Designing a minibinder against Cmr5

A methionine at the very start of the target chain marked one edge of the binding site, in a loop beside an otherwise helical surface. The target was Cmr5, a type III-B CRISPR module-associated protein from Bacteroidaceae, and the binder had 65 residues. All structures and binding effects described here were model predictions, not experimental findings.

Target sequence: MKIKNEYIQKAVEALTQSAIVVNEGYNSVFKGYISGLGASIIQAGLLPSVILYENSPSSRDDKGKVIDAIVYMLVHQFQYTGLKDTSLSNYIISEHLNGNEYKLLLDINEALVAIKLALRMFNSQED

Starting binder: MDIKKAAKEVLDDFVKNNDDYDYEKAKKAAAKFIQDQKEKGNPLSDDESHELLLIFLLLFLELID

A model of the two together, with the target as the first chain:
Amino acid sequence: MKIKNEYIQKAVEALTQSAIVVNEGYNSVFKGYISGLGASIIQAGLLPSVILYENSPSSRDDKGKVIDAIVYMLVHQFQYTGLKDTSLSNYIISEHLNGNEYKLLLDINEALVAIKLALRMFNSQED
Amino acid sequence: MDIKKAAKEVLDDFVKNNDDYDYEKAKKAAAKFIQDQKEKGNPLSDDESHELLLIFLLLFLELID
């Protein structure tokens, strides 16, 4: 994987700010959640997949944290500053109406790659 | 054309020909497939090309363990 230090640093920040990584470790389910989001986007599309993850039941290790990490990357690495004021699902709707959904989806994919690679720096824990 | 199947085949070929998972190289591999299909007389529409690239890159995400 071609990774620049800035990408790794931002992905580490995203993982800690979303509370996926705590005390240098993470619940191993998050690897599955990240890959499962990719599979869901292929099967059901971007918007339904993001809605599903955003509205997952709240828990310590919920899927919504994956969305939080993606949003952090989009705002702080990819400069989607308008995302600070709305949910990712609402932002996707807006970008679709403006003809920009494809670029957003490519950036989401790149964010997921960076986040998943950054997990290699931390201890995977079974719960 | 079955775009999901084509994306998987492009990914399988990429893995055989590369020993690292360079994201930029992966994007170029999908673009090359699209161009090769055009040269063979099987041009993909813009929608098909976008879907192929997207599915390919999302499947690429699964390779990262």

The binder's third helix lay across target residues Ile34, Ile41, Ile42, Leu105, Leu112 and Val113, with backbone hydrogen bonds to target Asn109 and Lys116. Each mutant of the binder was compared with the incumbent, the best design up to that point.

The Tyr21 to Leu variant was a keeper, predicted to bind better. In this binder loop, tyrosine had only grazed target Met1 and Lys2. Leucine packed against Met1 and formed a backbone-to-backbone hydrogen bond with Lys2, suggesting that the smaller side chain let the two chains settle together.

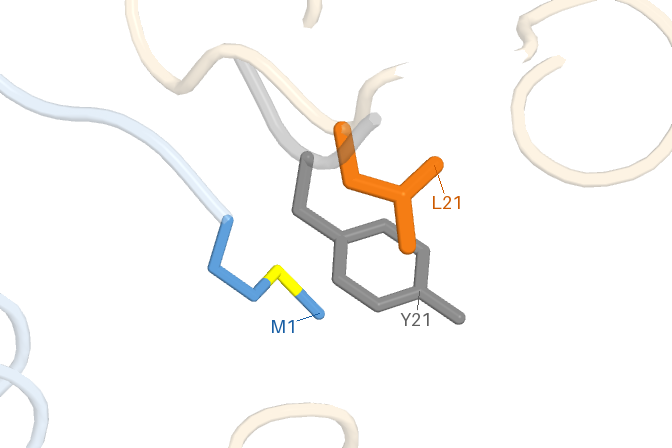
Tyr21 to Leu beside target Met1, with the old side chain gray, the new one orange and the target blue. These views use one predicted model apiece and draw its polar contacts as dashes; a bond that most other predictions lack is treated as absent in the text.

Asp22 to Pro and Phe60 to Val came next; predicted affinity worsened, and both were discarded. Loop position 22 made only glancing contact either way. In the third helix, Phe60 had reached target Met1 and Val113, whereas valine reached only Met1. Either the lost packing or a stiffened loop could have been responsible.

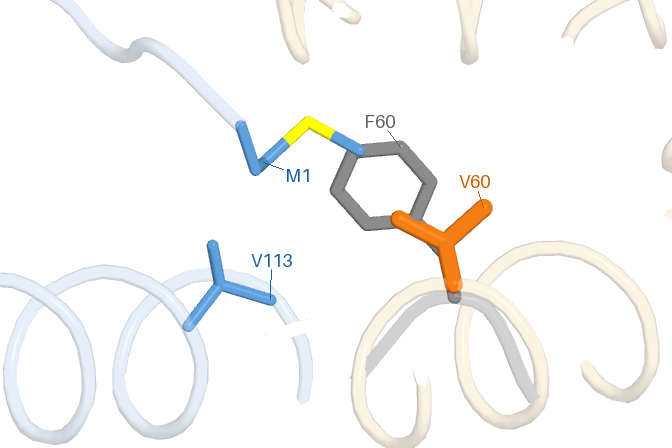
Phe60 to Val with target Met1 and Val113.

For Lys27 to Gln with Leu58 to Phe, the model gave greatly improved binding, and the pair entered the incumbent. Phenylalanine kept the leucine's contacts with target Ile41, Ile42 and Asn109 and added Gly38 and Leu105, plausibly filling room left by the glycine. In the second helix, Gln27 gave up a faint contact with target Glu110, and binder Glu24 no longer sat near that like charge. Binder Leu54 also gained target Leu106. Neither mutation could be credited alone.

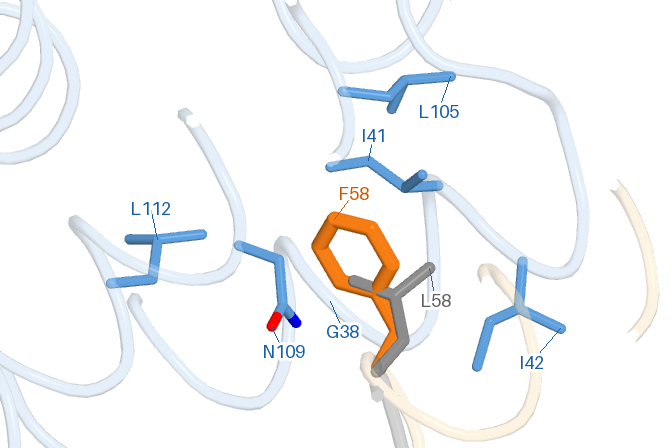
Leu58 to Phe among target Gly38, Ile41, Ile42, Leu105, Asn109 and Leu112.

The Leu59 to Val variant was dropped, being predicted to bind far worse. Both residues packed on target Ile42, but binder Asp20 lost its salt bridge to target Lys2, and binder Leu53 lost target Leu106. Valine is shorter and less suited to helices, so it may have unsettled the third helix.

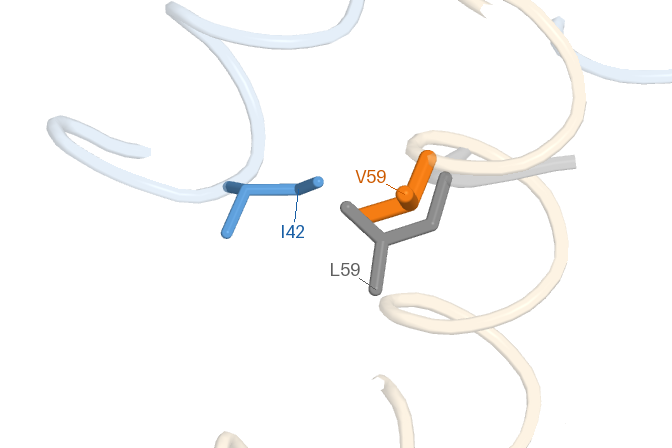
Leu59 to Val beside target Ile42.

With Phe58 to Arg and Glu62 to Thr, computed affinity fell sharply, and the incumbent stood. The model could not place this mutant reliably, so its contacts were unknown. Burying a charge where the ring had met hydrophobic target residues was a likely cost, although threonine, replacing a loosely engaged glutamate, might have contributed.

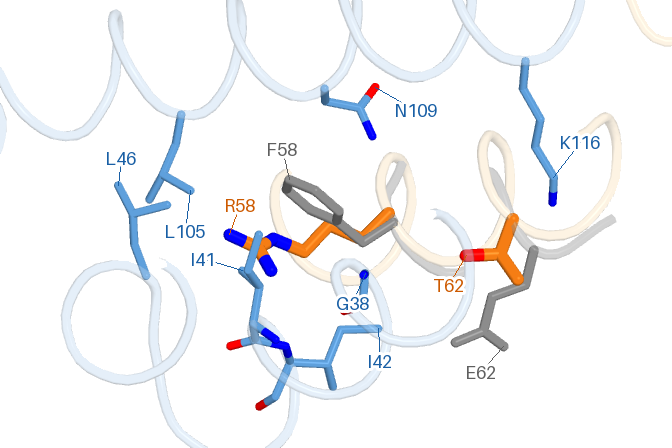
Phe58 to Arg and Glu62 to Thr, laid onto the earlier pose near target Gly38, Ile41, Ile42 and Lys116.

The model returned impaired binding for Leu21 to Gln, so leucine stayed. Glutamine still packed on target Met1, and the contacts alone did not explain the decline. A polar amide was presumably a poorer partner for methionine than a compact hydrocarbon.

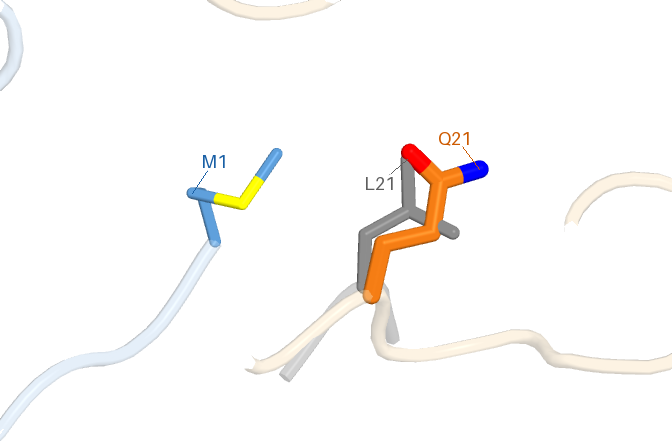
Leu21 to Gln beside target Met1.

The mutant combining Tyr23 to Pro and Leu59 to Met was set aside as a far weaker predicted binder. Tyr23, in the second helix, had hydrogen bonded to target Asn109 and the Lys2 backbone while packing on Glu110 and Val113. Proline, lacking both a hydroxyl and a backbone NH, met only target Ile3, and Met59 merely brushed target Ile42. Binder Glu24 and Gln27 found new contacts at the start of the target chain, but Asp20, Leu21 and Phe60 lost contacts there.

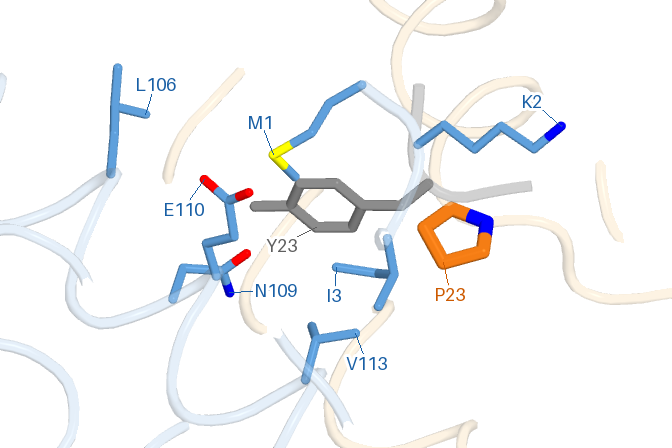
Tyr23 to Pro with target Met1, Lys2, Ile3, Asn109, Glu110 and Val113.

Leu57 to Lys and Ile64 to Lys lowered expected affinity steeply and were not retained. The binder adopted a different pose, in which Lys57 lay on target Met1 and Val113, without the backbone bond to Asn109. Ile64, in the binder's tail, had packed on target Met1, Val113, Lys116 and Leu117 and bonded to Lys116; lysine scarcely reached Arg120. Positive charge probably suited this hydrophobic and basic patch poorly.

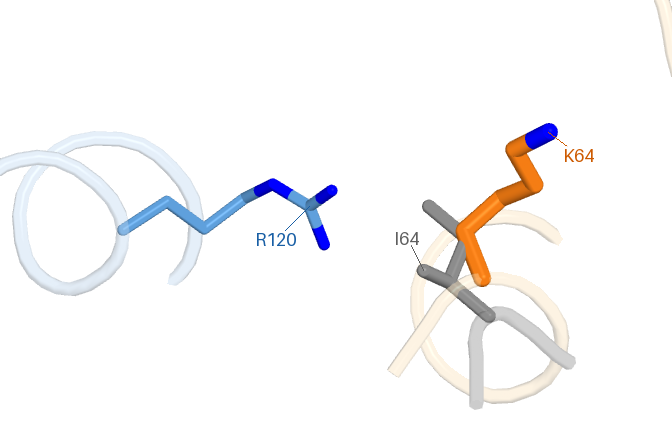
Ile64 to Lys near target Arg120, with the old binder laid onto the new pose.

For Asp20 to Leu, modelled binding was essentially unaltered, and aspartate stayed. The loop traded a salt bridge with target Lys2 for packing on both Met1 and Lys2. Binder Glu24 gained a salt bridge with target Lys4, while binder Leu59 lost target Ile42. The gains and losses apparently balanced.

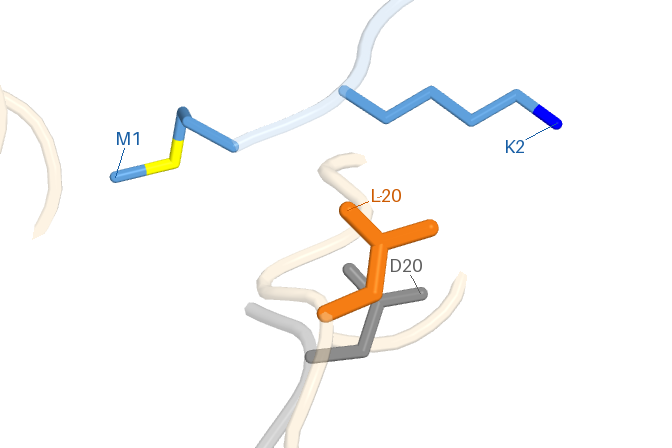
Asp20 to Leu with target Met1 and Lys2.

The Leu61 to Ile variant brought no predicted gain or loss and was not adopted. Isoleucine kept target Leu112 and the backbone bond to Lys116, exchanging packing on Val113 and Lys116 for Ile34. This part of the site seemed to accept either isomer.

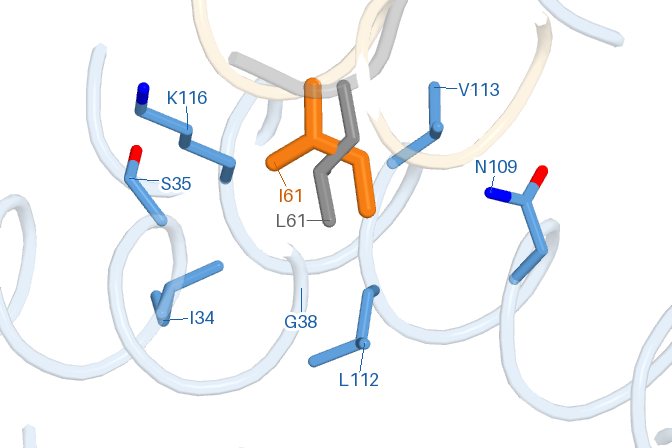
Leu61 to Ile among target Ile34, Leu112, Val113 and Lys116.

After Asp22 to Tyr and Glu62 to Tyr, computed affinity was much worse, and the incumbent remained. Both acids had made only light contact. Tyr22 now packed on target Lys2 and Tyr62 on target Ser35, while binder Leu54 lost target Leu106. A ring at the end of the third helix may have been too bulky, though the two effects were not separated.

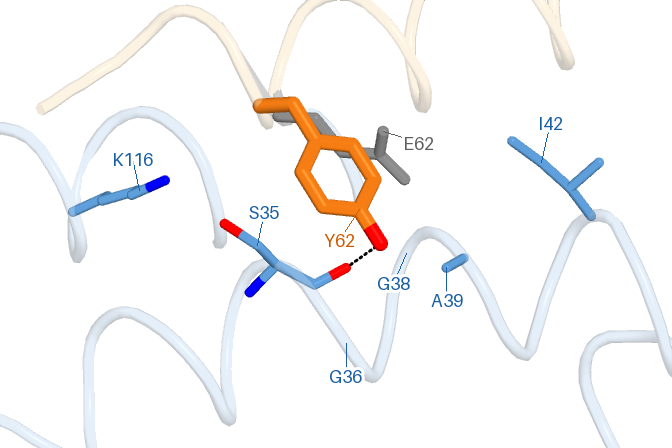
Glu62 to Tyr near target Ser35, Gly38, Ala39, Ile42 and Lys116.

The model reported improved binding for Glu62 to Ile, which joined the incumbent. Glutamate had skimmed target Ser35, Gly38, Ala39, Ile42 and Lys116. Isoleucine packed on Ser35 and Ala39 and bonded through its backbone to Lys116, while binder Phe60 gained target Val113. A medium-sized nonpolar side chain appeared to fit these small residues better than a charged one.

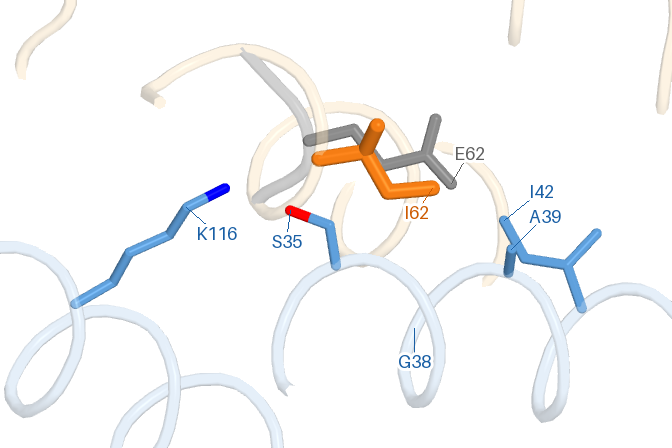
Glu62 to Ile with target Ser35, Gly38, Ala39, Ile42 and Lys116.

The mutant with Leu57 to Met and Leu61 to Ala was rejected, with far poorer predicted binding. No dependable pose emerged. Leu57 had supplied a backbone bond to target Asn109, and Leu61 had covered target Ile34, Leu112 and Val113. Alanine was probably too small to do the same, but methionine could not be excluded as a cause.

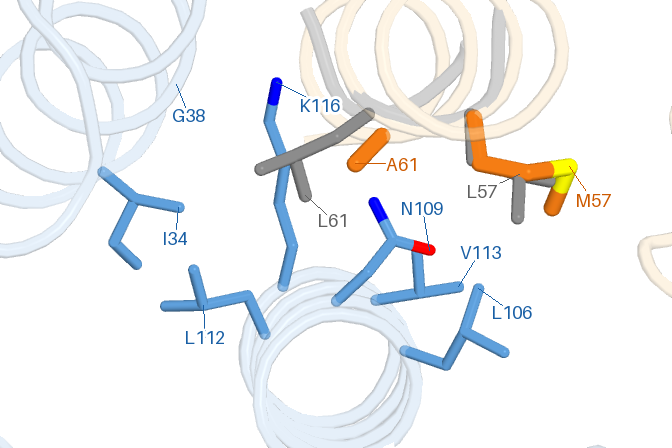
Leu61 to Ala and Leu57 to Met, laid onto the earlier pose near target Ile34, Asn109, Leu112 and Val113.

With Leu53 to Glu and Phe60 to Tyr, expected affinity improved, and both were carried forward. Position 53, in the third helix, exchanged packing on target Leu106 for a hydrogen bond to target Tyr102, whose hydroxyl is a natural partner for a carboxylate. Tyr60 kept the ring contact with target Val113, although binder Ile64 lost target Leu117. The new bond offered a plausible, unisolated explanation.

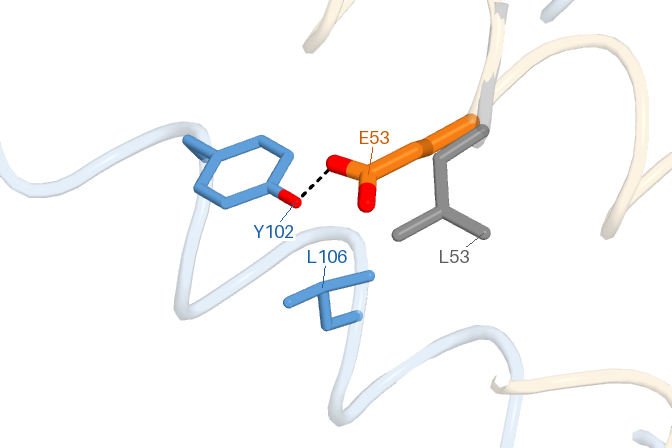
Leu53 to Glu with target Tyr102 and Leu106.

Modelled binding was little changed by Pro43 to Ala with His50 to Gln, and neither was kept. Loop position 43 had no lasting contact with the target either way. In the third helix, glutamine packed on target Tyr102 as histidine had.

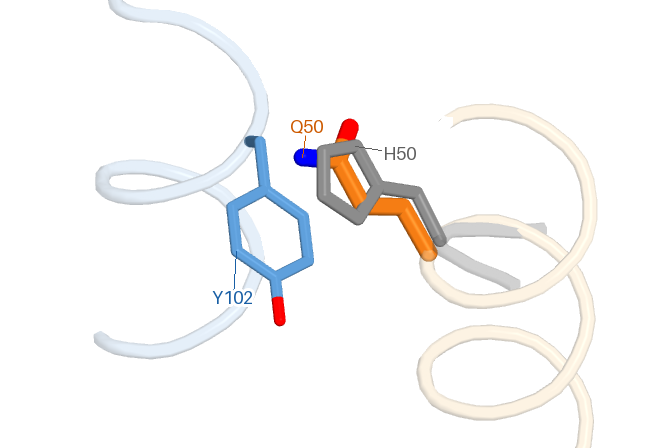
His50 to Gln beside target Tyr102.

The Lys40 to Ser variant was predicted to bind about as well as the incumbent, which stayed. Neither side chain at this second-helix position engaged the target steadily, so there was presumably little to gain or lose.

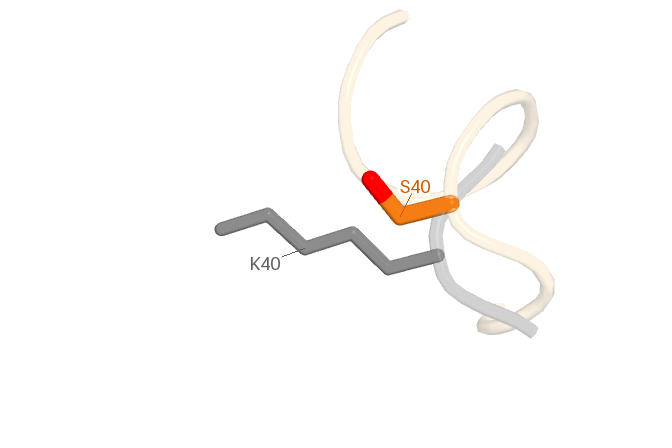
Lys40 to Ser, with no target residue close enough to be drawn.

With His50 to Gln alone, computed affinity was maintained, and histidine was retained. Packing on target Tyr102 persisted, suggesting that this contact did not require a ring on the binder's side.

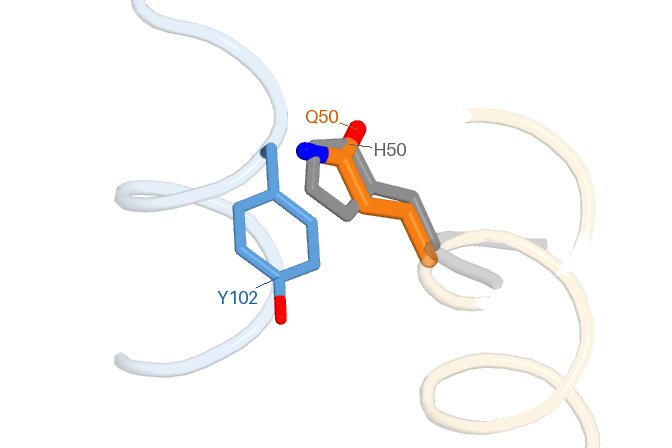
His50 to Gln as a single mutation, next to target Tyr102.

The best design overall carried Tyr21 to Leu, Lys27 to Gln, Leu53 to Glu, Leu58 to Phe, Phe60 to Tyr and Glu62 to Ile. It was predicted to bind far better than the starting design, with a confidently modelled interface.

Final binder: MDIKKAAKEVLDDFVKNNDDLDYEKAQKAAAKFIQDQKEKGNPLSDDESHELELIFLFLYLILID

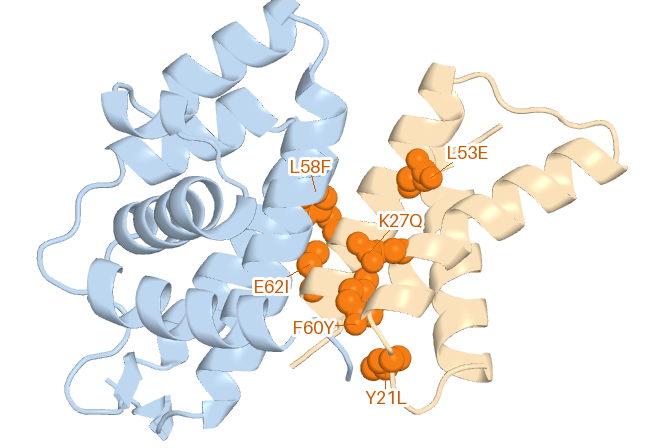
The final complex, with the target pale blue, the binder pale orange and the side chains that differ from the start as orange spheres.

The predictions favored a largely hydrophobic third helix on the binder: Leu54 against target Leu105 and Leu106, Phe58 against target Ile41 and Ile42, Leu59 beside target Ile42, leucine or isoleucine at 61 against target Leu112, and Ile62 over target Ser35 and Ala39. Binder Leu57 and Ile64 added backbone bonds to target Asn109 and Lys116. At the margins, the favored designs had Leu21 and Tyr23 near the start of the target chain, a ring at 60 on target Val113, and Glu53 bonded to target Tyr102. Binder positions 20, 40, 43 and 50 tolerated the substitutions tried.

The predictions disfavored valine at binder position 59 and glutamine at 21. On the weaker evidence of paired mutations, they also argued against positive charge at 57, 58 or 64, proline at 22 or 23, small side chains at 60 or 61, and a bulky ring at 62.